Designing a small helical binder for a bacterial PEP-CTERM protein

The target is a PEP-CTERM protein-sorting domain-containing protein from Pseudomonadota, and the sequence here may be just one domain of it. The site is a surface of strands and neighbouring loops, with a mix of aromatic, polar and acidic side chains.

Target sequence: MNRQLKQLFKTSLIALISTCGVSDAQAGILTFSLDYSGLAFGNSTVAKGIISIDDQLIPNPGSSFLDLSDNQIIKALTLTVSNATGGVGNGTFQMTDFDFATWDTAGDTLDFTKQLLGQWTQGGGWGTATRWDGSAGEFNLYAKTGSNAPTSSGYFTLATNNDFINGDLLKLVSFKPIAGSVQPVPLPAPLWLFGSAIGMFLTRRTCKKGN

The binder is a 64-residue miniprotein with two helices joined by a loop.

Starting binder: MDEELLEKLQELKKELNEKKREMMKEIKKKGSKVVSEEDFKKFKKVDEKFMDISAEIQRLKAGG

Co-folded model of the target and the binder:
Amino acid sequence: MNRQLKQLFKTSLIALISTCGVSDAQAGILTFSLDYSGLAFGNSTVAKGIISIDDQLIPNPGSSFLDLSDNQIIKALTLTVSNATGGVGNGTFQMTDFDFATWDTAGDTLDFTKQLLGQWTQGGGWGTATRWDGSAGEFNLYAKTGSNAPTSSGYFTLATNNDFINGDLLKLVSFKPIAGSVQPVPLPAPLWLFGSAIGMFLTRRTCKKGN
Amino acid sequence: MDEELLEKLQELKKELNEKKREMMKEIKKKGSKVVSEEDFKKFKKVDEKFMDISAEIQRLKAGG
Repeated sequence: MNRQLKQLFKTSLIALISTCGVSDAQAGILTFSLDYSGLAFGNSTVAKGIISIDDQLIPNPGSSFLDLSDNQIIKALTLTVSNATGGVGNGTFQMTDFDFATWDTAGDTLDFTKQLLGQWTQGGGWGTATRWDGSAGEFNLYAKTGSNAPTSSGYFTLATNNDFINGDLLKLVSFKPIAGSVQPVPLPAPLWLFGSAIGMFLTRRTCKKGN
Repeated sequence: MDEELLEKLQELKKELNEKKREMMKEIKKKGSKVVSEEDFKKFKKVDEKFMDISAEIQRLKAGG
């Protein structure tokens, strides 16, 4: 047997090991639905949206500011306000309408596979306390100056139209994972598997990692 | 009068909000994707005062 053939076997075995699902290659981008309601404040305003988070980078447990301008921890955000009093502050807002978010798990690890509101923390159910009680954590969105987007007006609370005094108040009532929000998968369907040089292409481009 | 106190609290709330925004500008100038613990604590002290003032305004508007 030629020595070059033995080297090819060793190289192929190393490449196979490199392709066998190294766990540190799998960044988790999770998508959640956000629901806000004005019912607790006596209004019919609602806000509904989607937020995508890198679960490897967001502090959990922990706290920080989440900068929405660099899209490293927060990957996407949309929020739609409807039924605002007099129509003031209605609209669909993008990540670029927001400046940052404050985040705090209240000293405990949140299970991102389940509804986040009500998960037990040292301060009680995460996100279920009153507007003024931050002992059970924090998720507060702050709109950019000059944006019509709603902005934080208390713990887990938004005020419409960036008005801290006269806007409609909304309480976060759901922060729930959306099915299929775990790590990116290849395009589904066997069709794509047949259309690509999968083994050679994948092992050469993306399966090797630096330490 | 309750209305005079309410007006003063609303002005203080506005001043605290302006201070919060200035603190965020300074934090962002540092270019860190993760805010230092010290800067976070300083911001949170101002944010908690803002929340306390906002709660008092709500109590006065509710007739309490």

Nothing here is measured in a lab: every structure is computed, and every effect is judged from the predicted interface. Each mutant is built on the running best and compared with it. At first that is the starting binder, which the model cannot place reliably on the target.

Is Ala55Lys, in the binder's second helix, expected to increase affinity for the target? No; no real change is expected. A long, charged side chain replaces a small one, but the binder's position stays uncertain, and the swap is dropped.

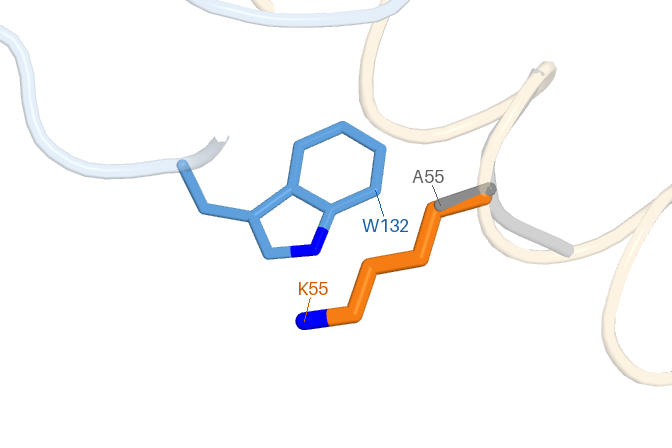
Ala55Lys near target Trp132, with the old side chain gray, the new one orange and target residues blue. Dashes in these pictures mark polar contacts in a single prediction; some don't hold up in repeat predictions, and the text doesn't count them.

Do Val35Phe in the loop and Phe50Leu and Met51Ala in the second helix impair binding? Yes, binding is predicted to be impaired. The loop gains bulk while the helix loses hydrophobic surface, though without a reliable placement no contact explains the decline.

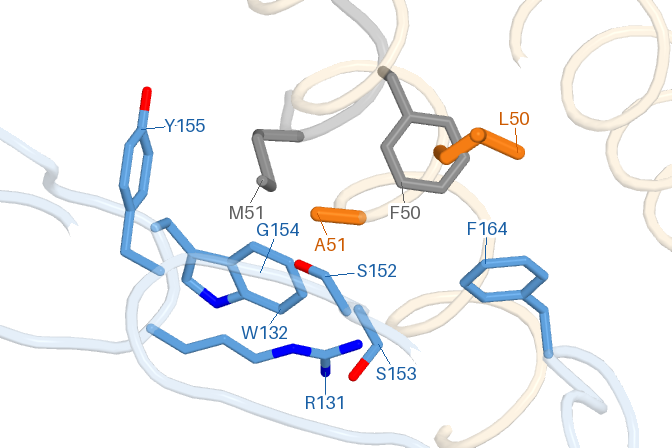
Met51Ala and Phe50Leu, with target Trp132, Tyr155 and Phe164.

Do Val34Ile in the loop and Phe43Val and Lys44Arg in the second helix compromise recognition of the target? No, predicted recognition is essentially unaffected. Two swaps are conservative and one removes a ring, but the binder still finds no clear seat.

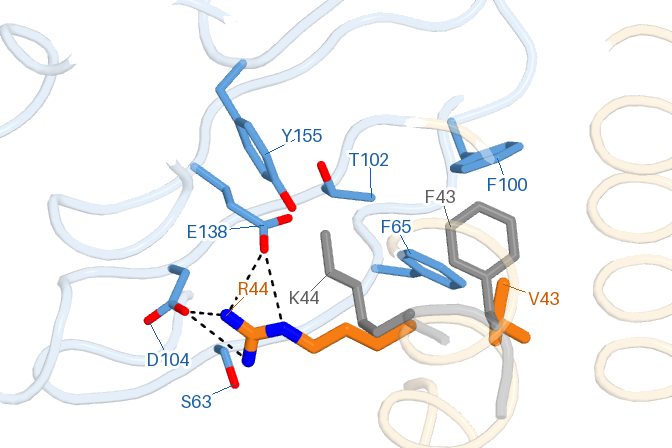
Lys44Arg and Phe43Val, with target Phe65, Phe100, Asp104 and Glu138.

Are Asn17Ile in the first helix and Lys33His and Val35His in the loop expected to increase affinity? No; about the same affinity is expected. A greasier helix and a histidine-bearing loop leave the docking unresolved.

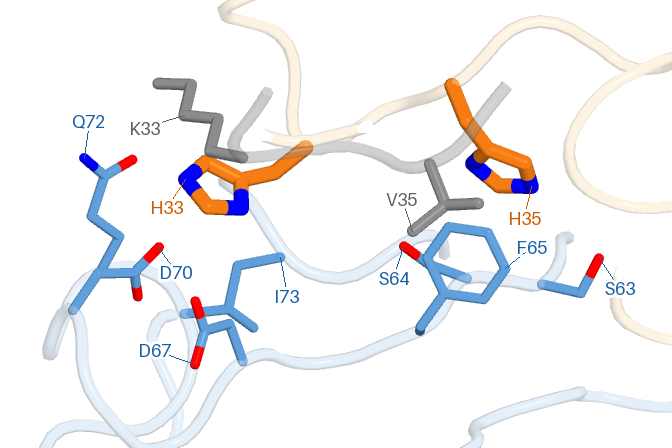
Lys33His and Val35His, with target Phe65, Asp67 and Gln72.

Do Glu48Phe, Phe50Ile and Met51Lys, all in the second helix, impair binding? Yes, weaker binding is predicted. They rearrange the charged and hydrophobic groups along this stretch, but there are no trustworthy contacts to say which matters.

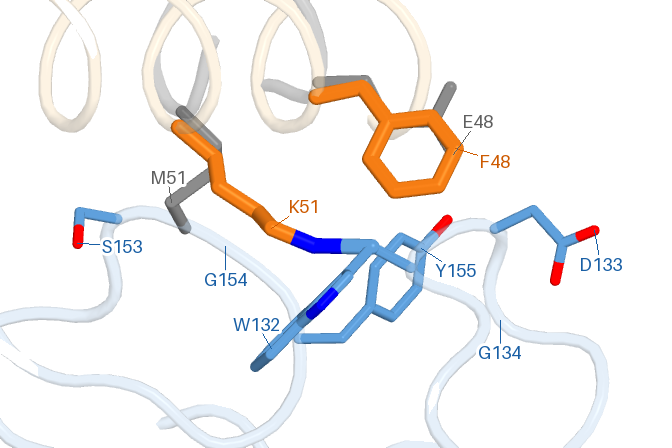
Met51Lys and Glu48Phe, with target Trp132, Asp133 and Tyr155.

Do Lys44Arg, Phe50Leu and Ser54Lys, again in the second helix, compromise recognition? Yes, the model has recognition compromised. Lys44Arg also appeared in a neutral mutant, so suspicion leans toward the other two, though the placement remains too uncertain to tell.

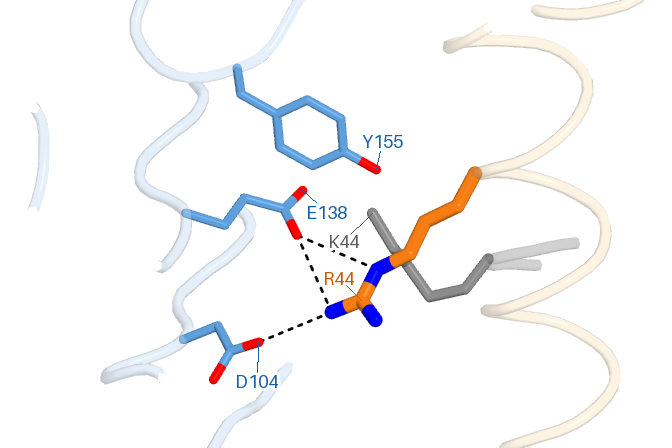
Lys44Arg, with target Asp104, Glu138 and Tyr155.

Are Phe40Leu, Phe43Ile and Phe50Ile, which strip rings from the second helix, expected to increase affinity? No; a decrease is expected, again with no dependable contacts. Every mutant that has fallen so far replaces the binder's Phe50, which suggests its ring matters, although it never changes alone. The starting binder remains the running best.

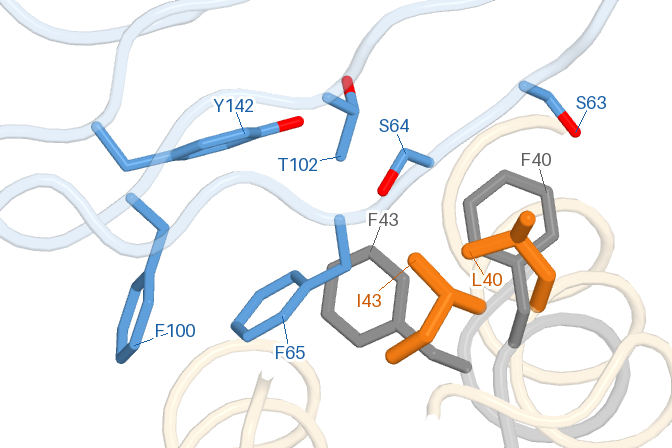
Phe40Leu and Phe43Ile, with target Phe65, Phe100 and Tyr142.

Do Lys13Arg in the first helix, Ser32Val in the loop and Gln58Arg in the second helix impair binding? No, predicted binding improves greatly, and the binder now docks convincingly. Its Arg58 hydrogen bonds to the backbone of target Phe164, Ile165 and Gly167 and lies against Ile165 and Leu169, despite the like charge of target Arg131 nearby. Arg13 also rests on Ile165, while Val32 makes no consistent contact.

Arginine's long stem and hydrogen-bonding tip suit a loop offering both greasy side chains and exposed backbone. That makes Arg58 a plausible anchor, but the swaps arrive together and share the credit. All three carry forward in the new running best.

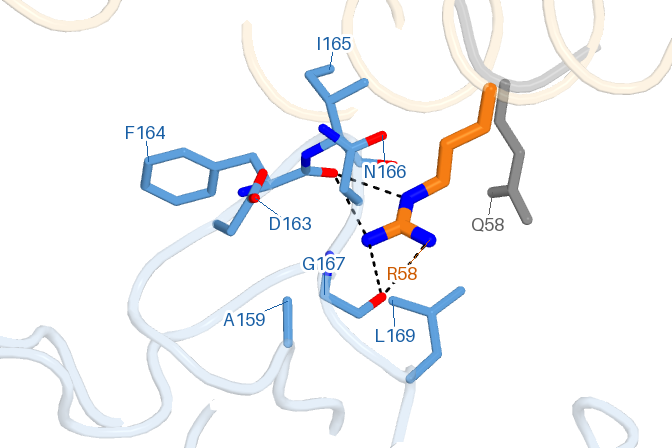
Gln58Arg, with target Phe164, Ile165, Gly167 and Leu169.

Do Val35Ala in the loop and Lys44Arg and Asp52Tyr in the second helix compromise recognition? No, recognition is predicted to improve. Binder Asp52 only grazed target Trp132, whereas Tyr52 sits against it. Arg44 keeps the lysine's salt bridge to target Glu138, though not its contact with Tyr155. Ala35 still meets target Phe65 but gives up a backbone hydrogen bond to Ser64.

Elsewhere, binder Val32 reaches Phe65, and two like-charge pairings disappear: binder Asp47 with target Glu138, and binder Arg58 with target Arg131. Aromatic contact and less repulsion could both contribute. This mutant becomes the running best.

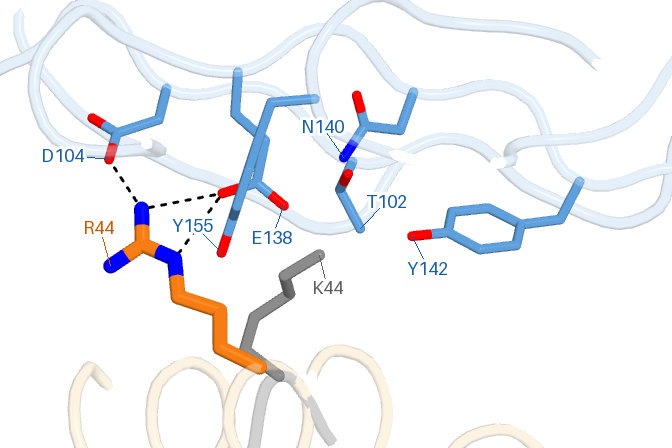
Lys44Arg, with target Asp104, Glu138 and Tyr155.

Is Arg13Leu, in the first helix, expected to increase affinity? Yes, an increase is expected. Both side chains touch target Ile165, and leucine probably suits that hydrophobic partner better because it brings no charge. Binder Phe40 loses contact with target Thr102 and Glu138, yet the swap wins on its own and joins the running best.

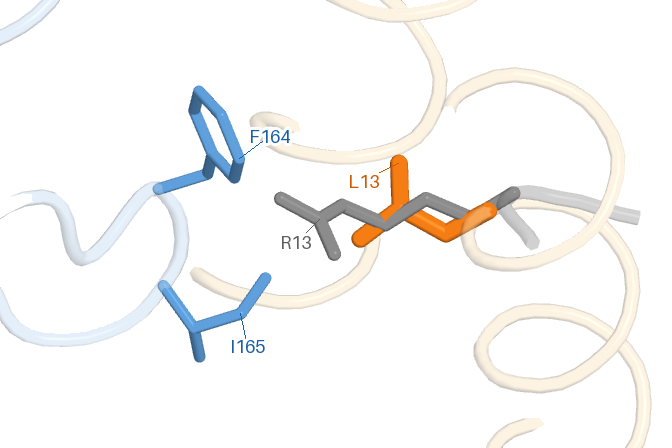
Arg13Leu, with target Phe164 and Ile165.

Do Met24Gln in the first helix and Asp39Glu and Arg58Asn in the second impair binding? Yes, predicted binding is badly impaired. The short Asn58 loses arginine's hydrogen bonds to the target loop and only brushes Leu169. Met24 lay against target Phe100 and Tyr142; Gln24 keeps Phe100 and hydrogen bonds to Asp99, but leaves Tyr142. Binder Lys28 also loses its salt bridge to target Asp67, and Glu39 has no lasting contact. The damage probably comes from loosening two separate parts of the interface.

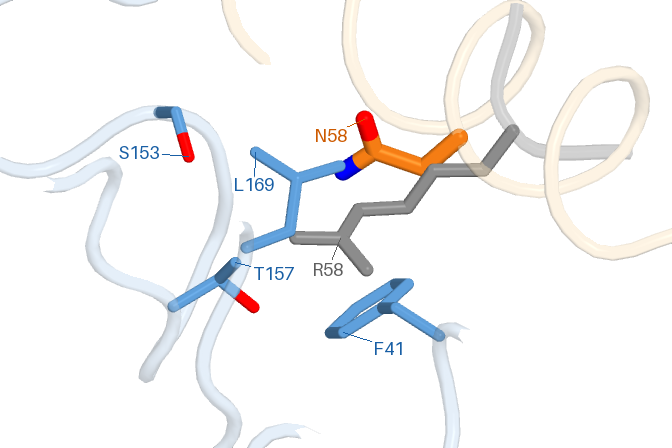
Arg58Asn, with target Ser153, Thr157 and Leu169.

Do Asn17Thr and Met24Gln in the first helix and Glu37Met in the second compromise recognition? Yes, recognition is predicted to suffer. Binder Thr17 meets target Phe164 more fully than asparagine did, and Met37 skims Ser63. Gln24 hydrogen bonds to target Asp99 and the backbone of Ala143, but again leaves Tyr142, while binder Arg21 loses its own bond to Ala143. New polar contacts seem a poor trade for methionine's fit against aromatic rings.

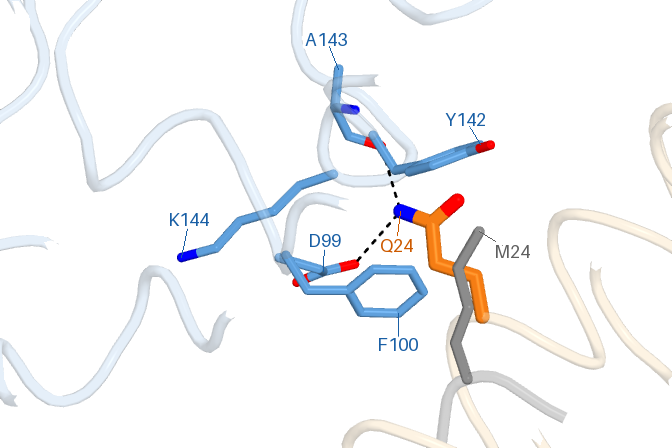
Met24Gln, with target Asp99, Phe100, Tyr142 and Ala143.

Are Lys14Phe, Asn17Thr and Met24Gln, all in the first helix, expected to increase affinity? No; a large decrease is expected. Neither Phe14 nor Thr17 engages the target consistently, and Gln24 retains only Phe100. Binder Ile27 and Lys28 slip off that ring, and Ala35 leaves target Phe65, suggesting that the whole aromatic patch is less well covered.

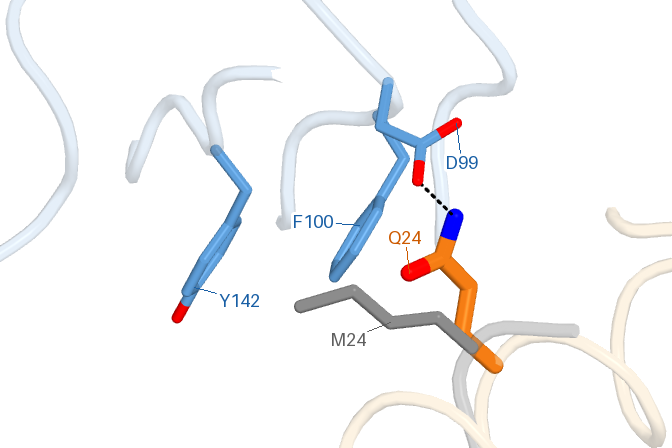
Met24Gln, with target Asp99, Phe100 and Tyr142.

Do Phe50Ile, Met51Leu and Glu56Lys in the second helix impair binding? Yes, a severe loss is predicted. Ile50 still touches target Phe164, but without a ring of its own. Leu51 keeps target Trp132 and Ser153 and trades Gly154 for Tyr155, while binder Glu48 loses its hydrogen bond to Tyr155. Position 56 stays clear of the target. These modest shifts don't fully explain the drop; branched side chains may simply fit this surface less well.

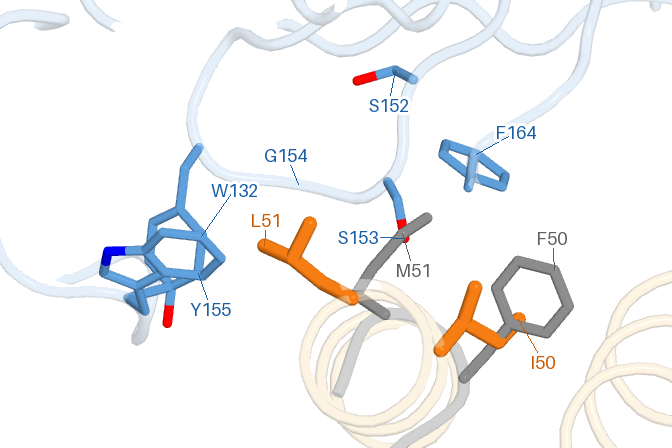
Met51Leu and Phe50Ile, with target Trp132, Gly154, Tyr155 and Phe164.

Do Asn17Thr and Met24Gln in the first helix and Met51Leu in the second compromise recognition? Yes, predicted recognition is heavily compromised. Thr17 meets target Phe164, and Gln24 again exchanges Tyr142 for hydrogen bonds. Leu51 gains target Tyr155 but loses Trp132, and binder Ile57 leaves target Ile165. This fares worse than the similar mutant with Glu37Met in place of Met51Leu, hinting that a flexible methionine suits position 51.

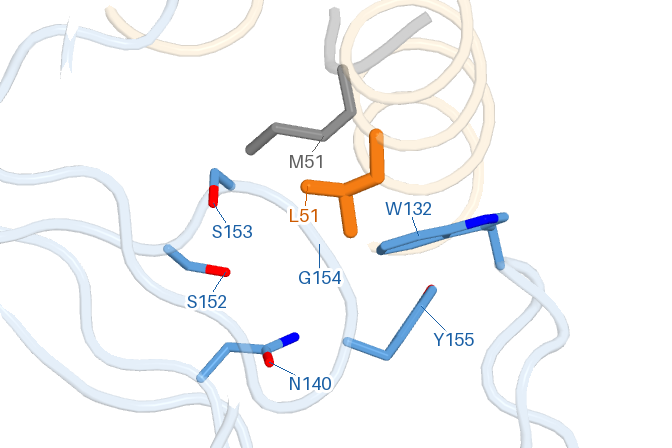
Met51Leu, with target Trp132, Ser153, Gly154 and Tyr155.

The best design overall is the one completed by Arg13Leu, with far better predicted binding than the start and a confidently modelled interface. Relative to the starting binder, it carries Lys13Leu, Ser32Val, Val35Ala, Lys44Arg, Asp52Tyr and Gln58Arg.

Final binder: MDEELLEKLQELLKELNEKKREMMKEIKKKGVKVASEEDFKKFRKVDEKFMYISAEIRRLKAGG

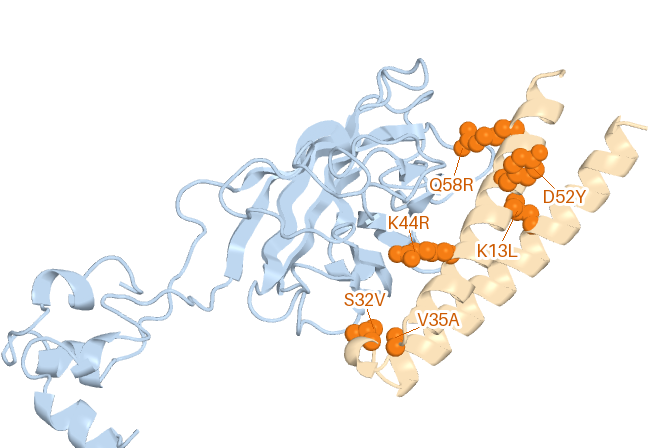
The final complex, with the target pale blue, the binder pale orange and side chains that differ from the start as orange spheres.

What does this target want? At its loop around Ile165, the predictions favor a long hydrogen-bond donor, arginine, at binder position 58 and leucine at 13, with Ile57 and Lys61 alongside and Phe50 against target Phe164. Target Phe65, Phe100 and Tyr142 take hydrophobic cover from binder Met24, Ile27, Val32, Ala35, Phe40 and Phe43. Binder Met51 and Ala55 cover target Trp132; Tyr52's contact there is absent from the final model, so its role is uncertain.

Positive side chains answer the target's acids: binder Arg21 pairs with Asp99, Lys28 with Asp67, and Arg44 with Asp104 and Glu138. Binder Asp47 and Glu48 hydrogen bond to target Tyr142 and Tyr155. The predictions disfavor glutamine at 24, a short side chain at 58, and replacing Phe50 or Met51, with the caveat that each of these changes appears only alongside others.